Our target is a STAS domain-containing protein from Actinoplanes, possibly just one domain of it. The site spans helices and loops, with hydrophobic side chains lying among charged ones.

Here is the target: MQHHQEELTISAEETGLREVLVRISGELDIRTSSALLGALGTMLADDDVLLLRLDLSDVRFCDHAGLRALHALGEAAGPDRVRIVAAHSSVDTILRLCRIPAFLGHTPPNGDLPGPFGRPRAGVAERSREGT

And here is our starting design, an 86-residue helical minibinder: SEYEVLRYIFSALIYILEEGKEEYEETGDIEAGRADLQDLLEYVREDPGFREVVDKYLEEIEAAIEEGLEEGDLESAAEEVLEKAQ

Co-folded model of the target and the binder:
Amino acid sequence: MQHHQEELTISAEETGLREVLVRISGELDIRTSSALLGALGTMLADDDVLLLRLDLSDVRFCDHAGLRALHALGEAAGPDRVRIVAAHSSVDTILRLCRIPAFLGHTPPNGDLPGPFGRPRAGVAERSREGT
Amino acid sequence: SEYEVLRYIFSALIYILEEGKEEYEETGDIEAGRADLQDLLEYVREDPGFREVVDKYLEEIEAAIEEGLEEGDLESAAEEVLEKAQ
Repeated sequence: MQHHQEELTISAEETGLREVLVRISGELDIRTSSALLGALGTMLADDDVLLLRLDLSDVRFCDHAGLRALHALGEAAGPDRVRIVAAHSSVDTILRLCRIPAFLGHTPPNGDLPGPFGRPRAGVAERSREGT
Repeated sequence: SEYEVLRYIFSALIYILEEGKEEYEETGDIEAGRADLQDLLEYVREDPGFREVVDKYLEEIEAAIEEGLEEGDLESAAEEVLEKAQ
């Protein structure tokens, strides 16, 4: 079996004066964290970019290496330059397992484990718009 | 899948070991390190999905924990277990 690079997709969109929304999808782990660090680090090196808003709602898996990469970016960028604005339950799972109550402005909902196989979390009601 | 559950479990074990590593090395208290990692296993077993996988791979997980505590190489031990679950 040859190496499979875990798929990580990063896209960015200017959303306001000096603000960028970054959509990240796929798996964030030891194999993909270098690509994340490179892409986000380049964006943060641009002094015209004051805030990166990270949409992690399509990150299907995140591990300790992913968390450390995001933490290192936040530390290097300084306060209030990197913020998670949405997170998949996979991100919440690893934050809870690692006992991290808040991370880059994100607080995982409820302290309970969300379940490893996609069980809906309490309070995730976005699908109620048309749901009956 | 069992593979994804094991990835979560080992990621958290590695994180916890690394967070406590300075203290464990300073005191030589391998039992405190083991207790922290075992506490994680008890925590994840509160969820039926995690419990099923931990119970199935318990011997492998415990062996990996011991290797991580003694050799500091939990990542390599975890990779061996993960390969069995693929």

All the structures and outcomes we discuss are computed, so take them as plausible predictions that no measurement has confirmed.

Our first mutant has threonine in place of Ile14, phenylalanine in place of both Leu40 and Tyr43, and aspartate in place of Phe50. These edits seem to diminish predicted affinity greatly. Phe50 lay against the target's Leu97 and Pro116, where a charge may be unwelcome, but no reliable pose emerges to test that idea.

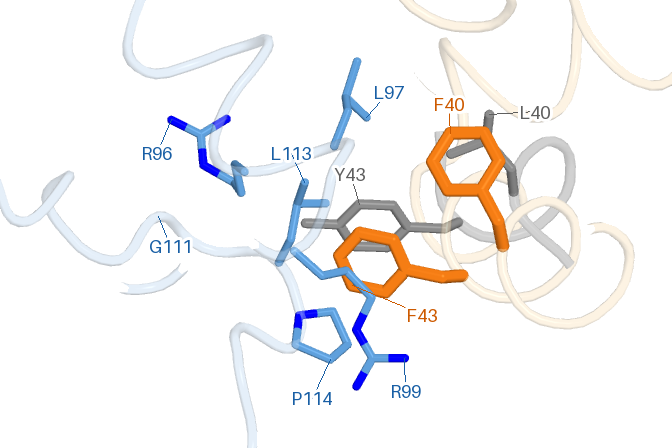
Phenylalanine at binder positions 40 and 43 near target Leu97 and Leu113, with old side chains gray, new ones orange and target residues blue. Throughout, dashed lines are the polar contacts of just the one model drawn; the text goes by what most predictions agree on, which may be fewer bonds.

Next come aspartate in place of Arg7, asparagine in place of Ser11, arginine in place of Tyr15 and aspartate in place of Glu75. Against the parent sequence, our best so far, this mutant likely loses heavily on binding. It cannot be placed confidently. Repulsion is plausible, since Arg7 paired with target Glu27 and Asp29, and Tyr15 touched target Arg68.

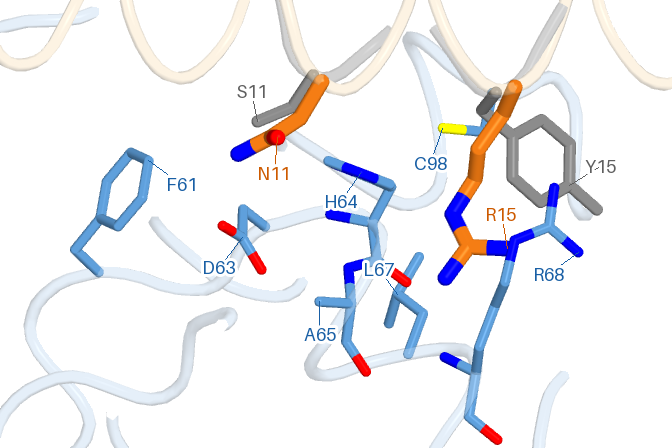
Binder Arg15 and Asn11, overlaid on the earlier pose, near target Asp63, His64 and Arg68.

Now take phenylalanine in place of Val5, glycine in place of Ala12, arginine in place of Leu40 and isoleucine in place of Tyr43. Relative to the parent sequence, they make a far poorer predicted binder. The binder shifts, positions 5 and 12 let go of target Pro116 and Leu97, and Arg40 approaches the like-charged target Arg99. Any of these could contribute.

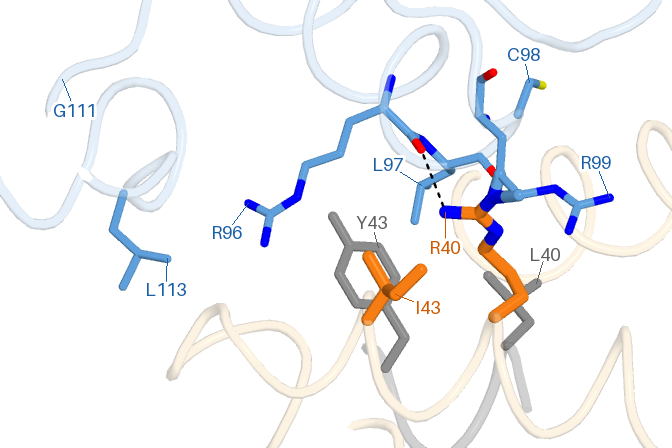
Binder Ile43 and Arg40 near target Arg96, Leu97 and Arg99.

For glutamate in place of Arg7, on the binder's first helix, the computed verdict is impaired binding. Contact with target Phe61 survives, but the salt bridges to target Glu27 and Asp29 disappear. An acid presumably suits this acidic patch poorly.

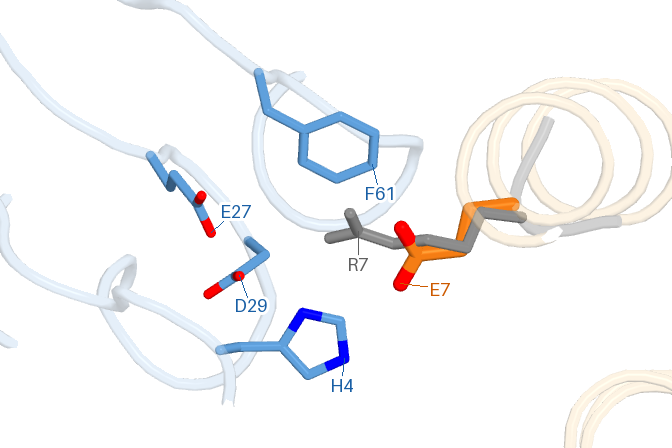
Glutamate in place of Arg7, near target Glu27, Asp29 and Phe61.

Between the parent sequence and a mutant with leucine in place of Ile14, the better predicted binder is the parent. Both side chains rest on target His64. The pose moves, but the contacts do not explain the loss.

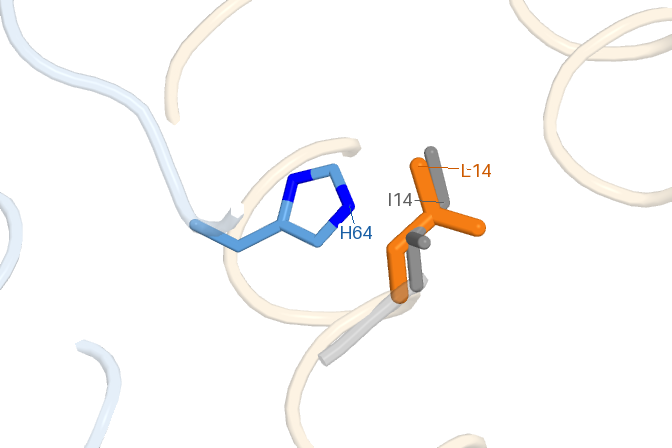
Leucine in place of Ile14 beside target His64, with the old binder overlaid on the new pose.

Arginine in place of both Tyr8 and Glu18, aspartate in place of Glu19 and leucine in place of Phe50 together seem to weaken modelled affinity sharply. No dependable pose results. Tyr8 nestled among target Phe61, Ser90, Thr93, Ile94 and Leu97, while both glutamates paired with target Arg68, so packing and charge pairing may both suffer.

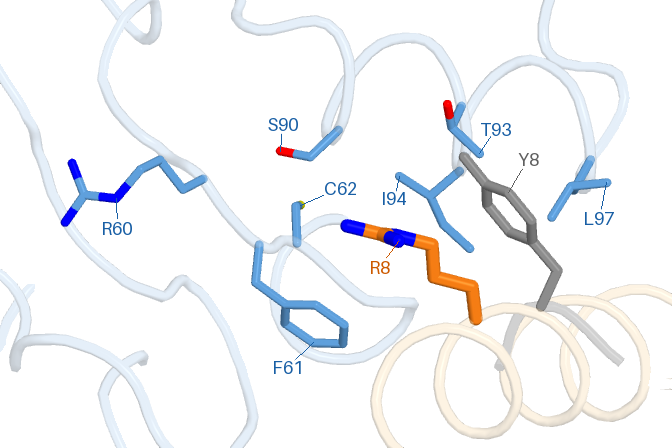
Arginine in place of Tyr8, near target Phe61, Ile94 and Leu97.

Consider serine in place of Ala12, methionine in place of Tyr43, phenylalanine in place of Val44 and glutamine in place of Leu58. Against the parent sequence, they likely lose by a wide margin. Met43 and Phe44 contact target Leu97, but Ser12 gives up the alanine's hold on it, and the repositioned binder loses Glu18's salt bridge to target Arg68.

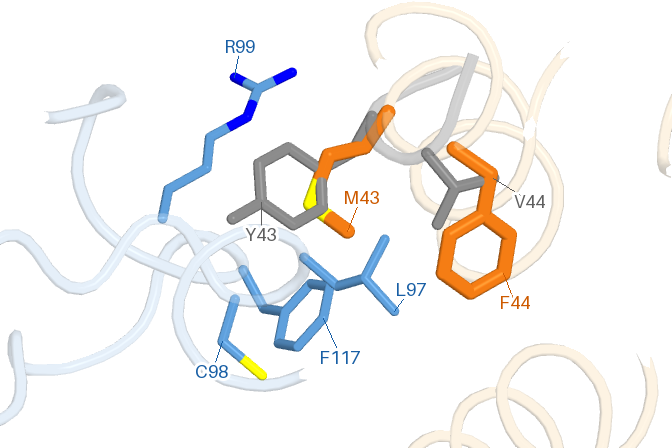
Binder Met43 and Phe44 near target Leu97 and Phe117, with the old binder overlaid on the new pose.

Next we have tryptophan in place of Tyr8, leucine in place of Ala12, aspartate in place of Tyr43 and valine in place of Asp47. Relative to the parent sequence, we expect a much poorer binder. Trp8 and Leu12 reach the hydrophobic patch, and Asp43 pairs with target Arg99. But the binder moves, perhaps to fit the extra bulk: Tyr15 leaves target Ile100, Phe50 leaves target Leu97, and Arg7 nears the positive target Arg31.

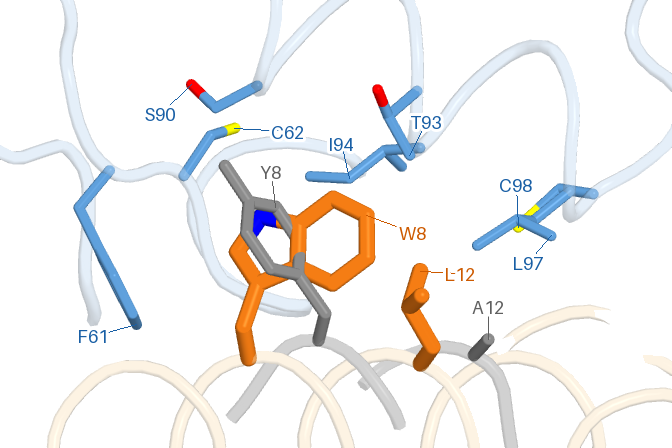
Binder Trp8 and Leu12 near target Phe61, Ile94 and Leu97.

For lysine in place of Tyr8, the modelled verdict is severely impaired binding. Lysine only grazes the patch that the ring covered, although Leu40 now meets target Leu97 in a shifted pose. This largely nonpolar surface probably offers a charged group little in return for shedding water.

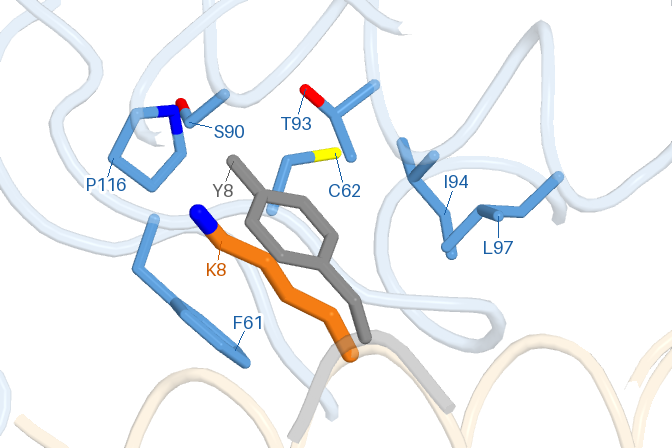
Lysine in place of Tyr8, near target Phe61, Thr93, Ile94 and Leu97.

Now put histidine in place of Arg7, methionine in place of Tyr8, alanine in place of Asp47 and glutamate in place of Pro48. Of mutant and parent sequence, neither is the clearly better predicted binder, so the parent stays. His7 trades the salt bridges for a hydrogen bond to target Asp63, and Met8 lies against target Phe61, Thr93 and Pro116. As the pose adjusts, Leu40, Ala47 and Phe50 gain packing, which may offset the losses.

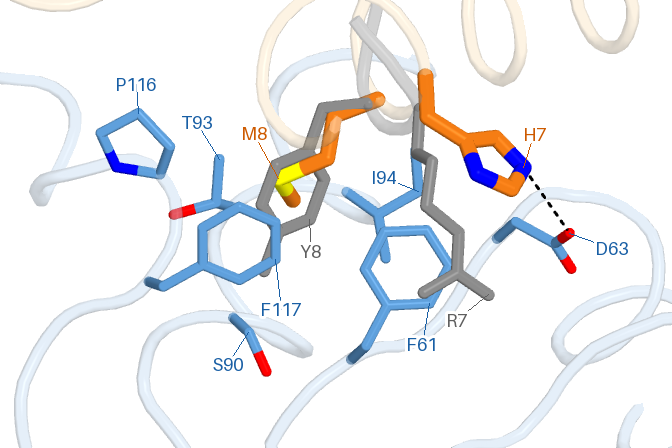
Binder Met8 and His7 near target Phe61, Asp63 and Thr93.

Threonine in place of Glu4 seems to enhance predicted affinity. Glutamate merely brushed target Phe61, whereas threonine settles against it as the binder shifts. A short, uncharged side chain plausibly suits that ring better. This mutant becomes the parent sequence.

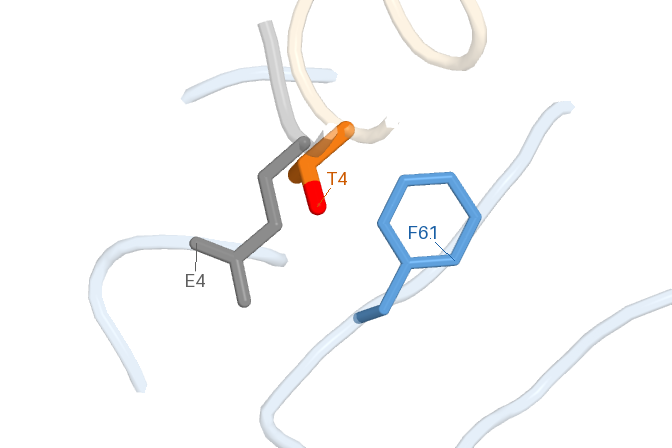
Threonine in place of Glu4, beside target Phe61.

On that background come isoleucine in place of Arg7, tyrosine in place of Ser11, methionine in place of Tyr15 and glutamate in place of Leu40. Against the parent sequence, they likely lose badly on binding. The pose is uncertain. Ser11 hydrogen-bonded to target His64, where tyrosine may not fit, and the edits also remove Arg7's charge and put an acid where Leu40 met target Leu97.

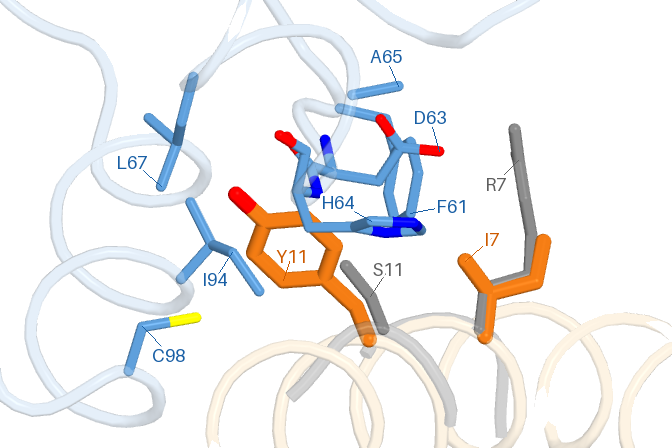
Binder Tyr11 and Ile7, overlaid on the earlier pose, near target Phe61, Asp63 and His64.

Take phenylalanine in place of Tyr8, glycine in place of Ser11, threonine in place of Leu40 and glutamine in place of Gly49. Relative to the parent sequence, they make a better predicted binder. Phe8 keeps most of tyrosine's contacts, while the other three touch the target only lightly. Ser11's hydrogen bonds go, but in the new pose Ile16 meets target Arg121, Phe50 meets target Thr93, and Tyr43 hydrogen-bonds to the backbone of target Arg96. That reseating may explain the gain, though we cannot credit any single edit. All four carry forward.

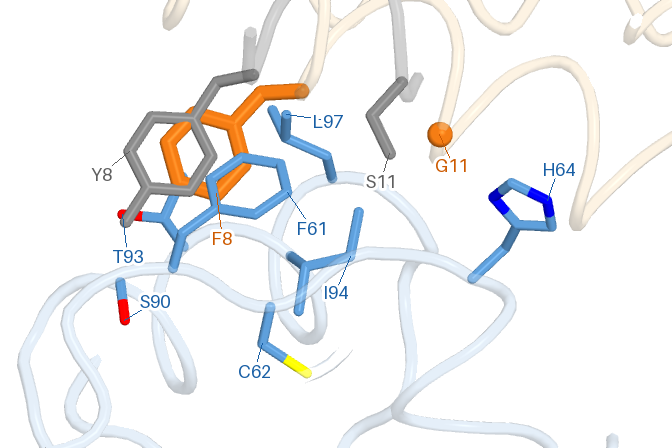
Binder Phe8 and Gly11 near target Phe61, His64 and Ile94.

For alanine in place of Tyr43, on the binder's second helix, the predicted verdict is impaired binding. Besides making its hydrogen bond, tyrosine lay against target Leu97, Arg99, Pro116 and Arg119. Alanine just skims target Phe117 and is presumably too small to fill that space.

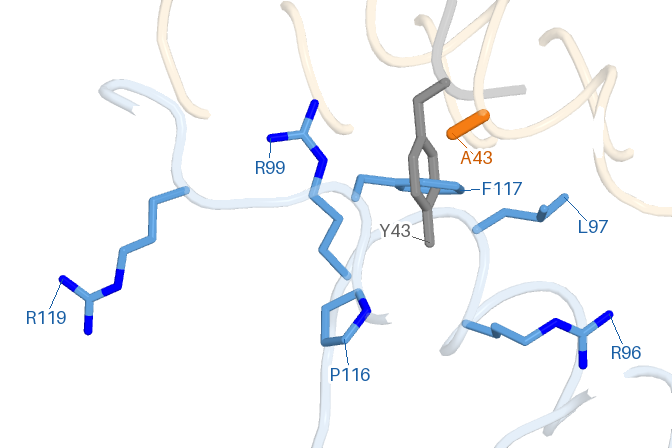
Alanine in place of Tyr43, near target Arg96, Leu97 and Phe117.

Now consider isoleucine in place of both Phe8 and Tyr15, tyrosine in place of Asp47 and tryptophan in place of Phe50. Of this mutant and the parent sequence, the better modelled binder is the parent, by far. Ile8 retains only target Phe61 from the patch the ring covered, and Tyr47 gives up the salt bridge to target Arg96. The binder slides and finds new contacts, including target Leu113, but Arg7 parts from target Glu27 and Tyr43 loses its hydrogen bond. The gains apparently fall short of the losses.

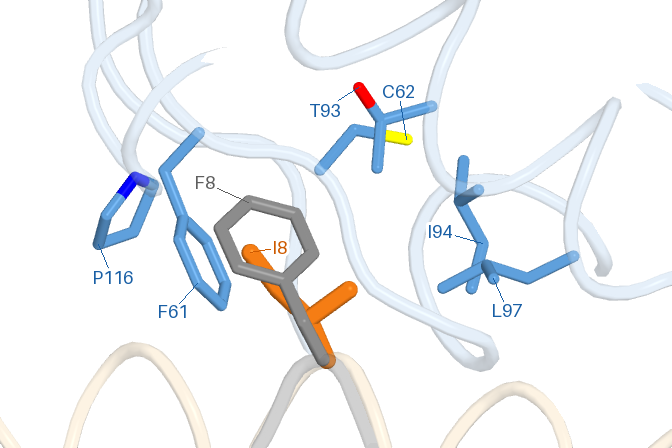
Isoleucine in place of Phe8 near target Phe61, Thr93 and Ile94, with the old binder overlaid on the new pose.

Aspartate in place of Tyr43 seems to diminish computed affinity greatly. Aspartate forms a salt bridge with target Arg99 and still touches target Pro116, but this apparently cannot replace tyrosine's broad packing and hydrogen bond.

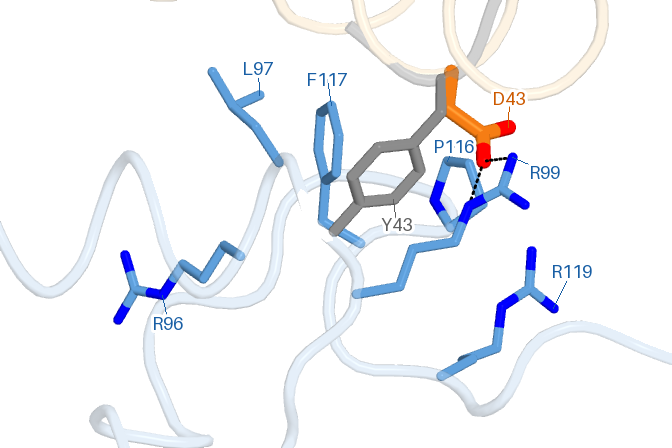
Aspartate in place of Tyr43, near target Leu97, Arg99 and Pro116.

Next come asparagine in place of Asp39, leucine in place of both Val44 and Asp47, and isoleucine in place of Phe50. Against the parent sequence, this mutant likely loses heavily on binding. The edits remove the acids that paired with target Arg99 and Arg96 and reshape the side chains facing target Leu97. Without a trustworthy pose, we can only suspect these as causes.

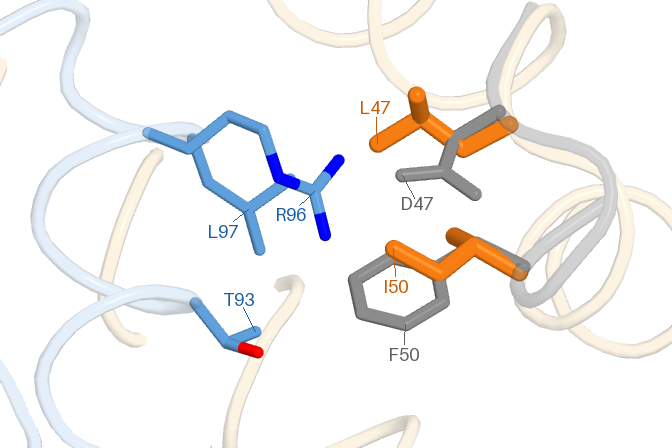
Binder Leu47 and Ile50, overlaid on the earlier pose, near target Thr93, Arg96 and Leu97.

Our best design therefore carries Thr4, Phe8, Gly11, Thr40 and Gln49. It is predicted to bind far better than the starting design, with a confidently modelled interface.

Here is its sequence: SEYTVLRFIFGALIYILEEGKEEYEETGDIEAGRADLQDTLEYVREDPQFREVVDKYLEEIEAAIEEGLEEGDLESAAEEVLEKAQ

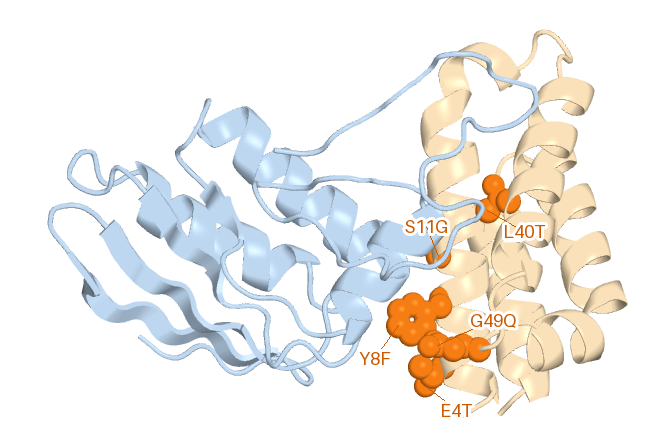
The final complex, with the target pale blue, the binder pale orange and the side chains that differ from the start as orange spheres.

So what does this target want from a binder? On the first helix, the predictions favor threonine at position 4 against target Phe61, arginine at 7 facing target Glu27 and Asp29, and phenylalanine or tyrosine at 8, covering target Phe61, Thr93 and Ile94. They prefer isoleucine to leucine at 14. Small residues at 11 and 12 and tyrosine at 15 also look suitable, though that evidence comes only from combined edits.

On the second helix and the following loop, they favor tyrosine at 43, with nonpolar Val44 and Phe50 joining it around target Leu97. In the best model, acids at binder positions 18, 36, 39 and 47 pair with target Arg68, Arg127, Arg99 and Arg96. The predictions argue against an acid at 7, a positive charge at 8, and a small or acidic side chain at 43, even one that gains a salt bridge.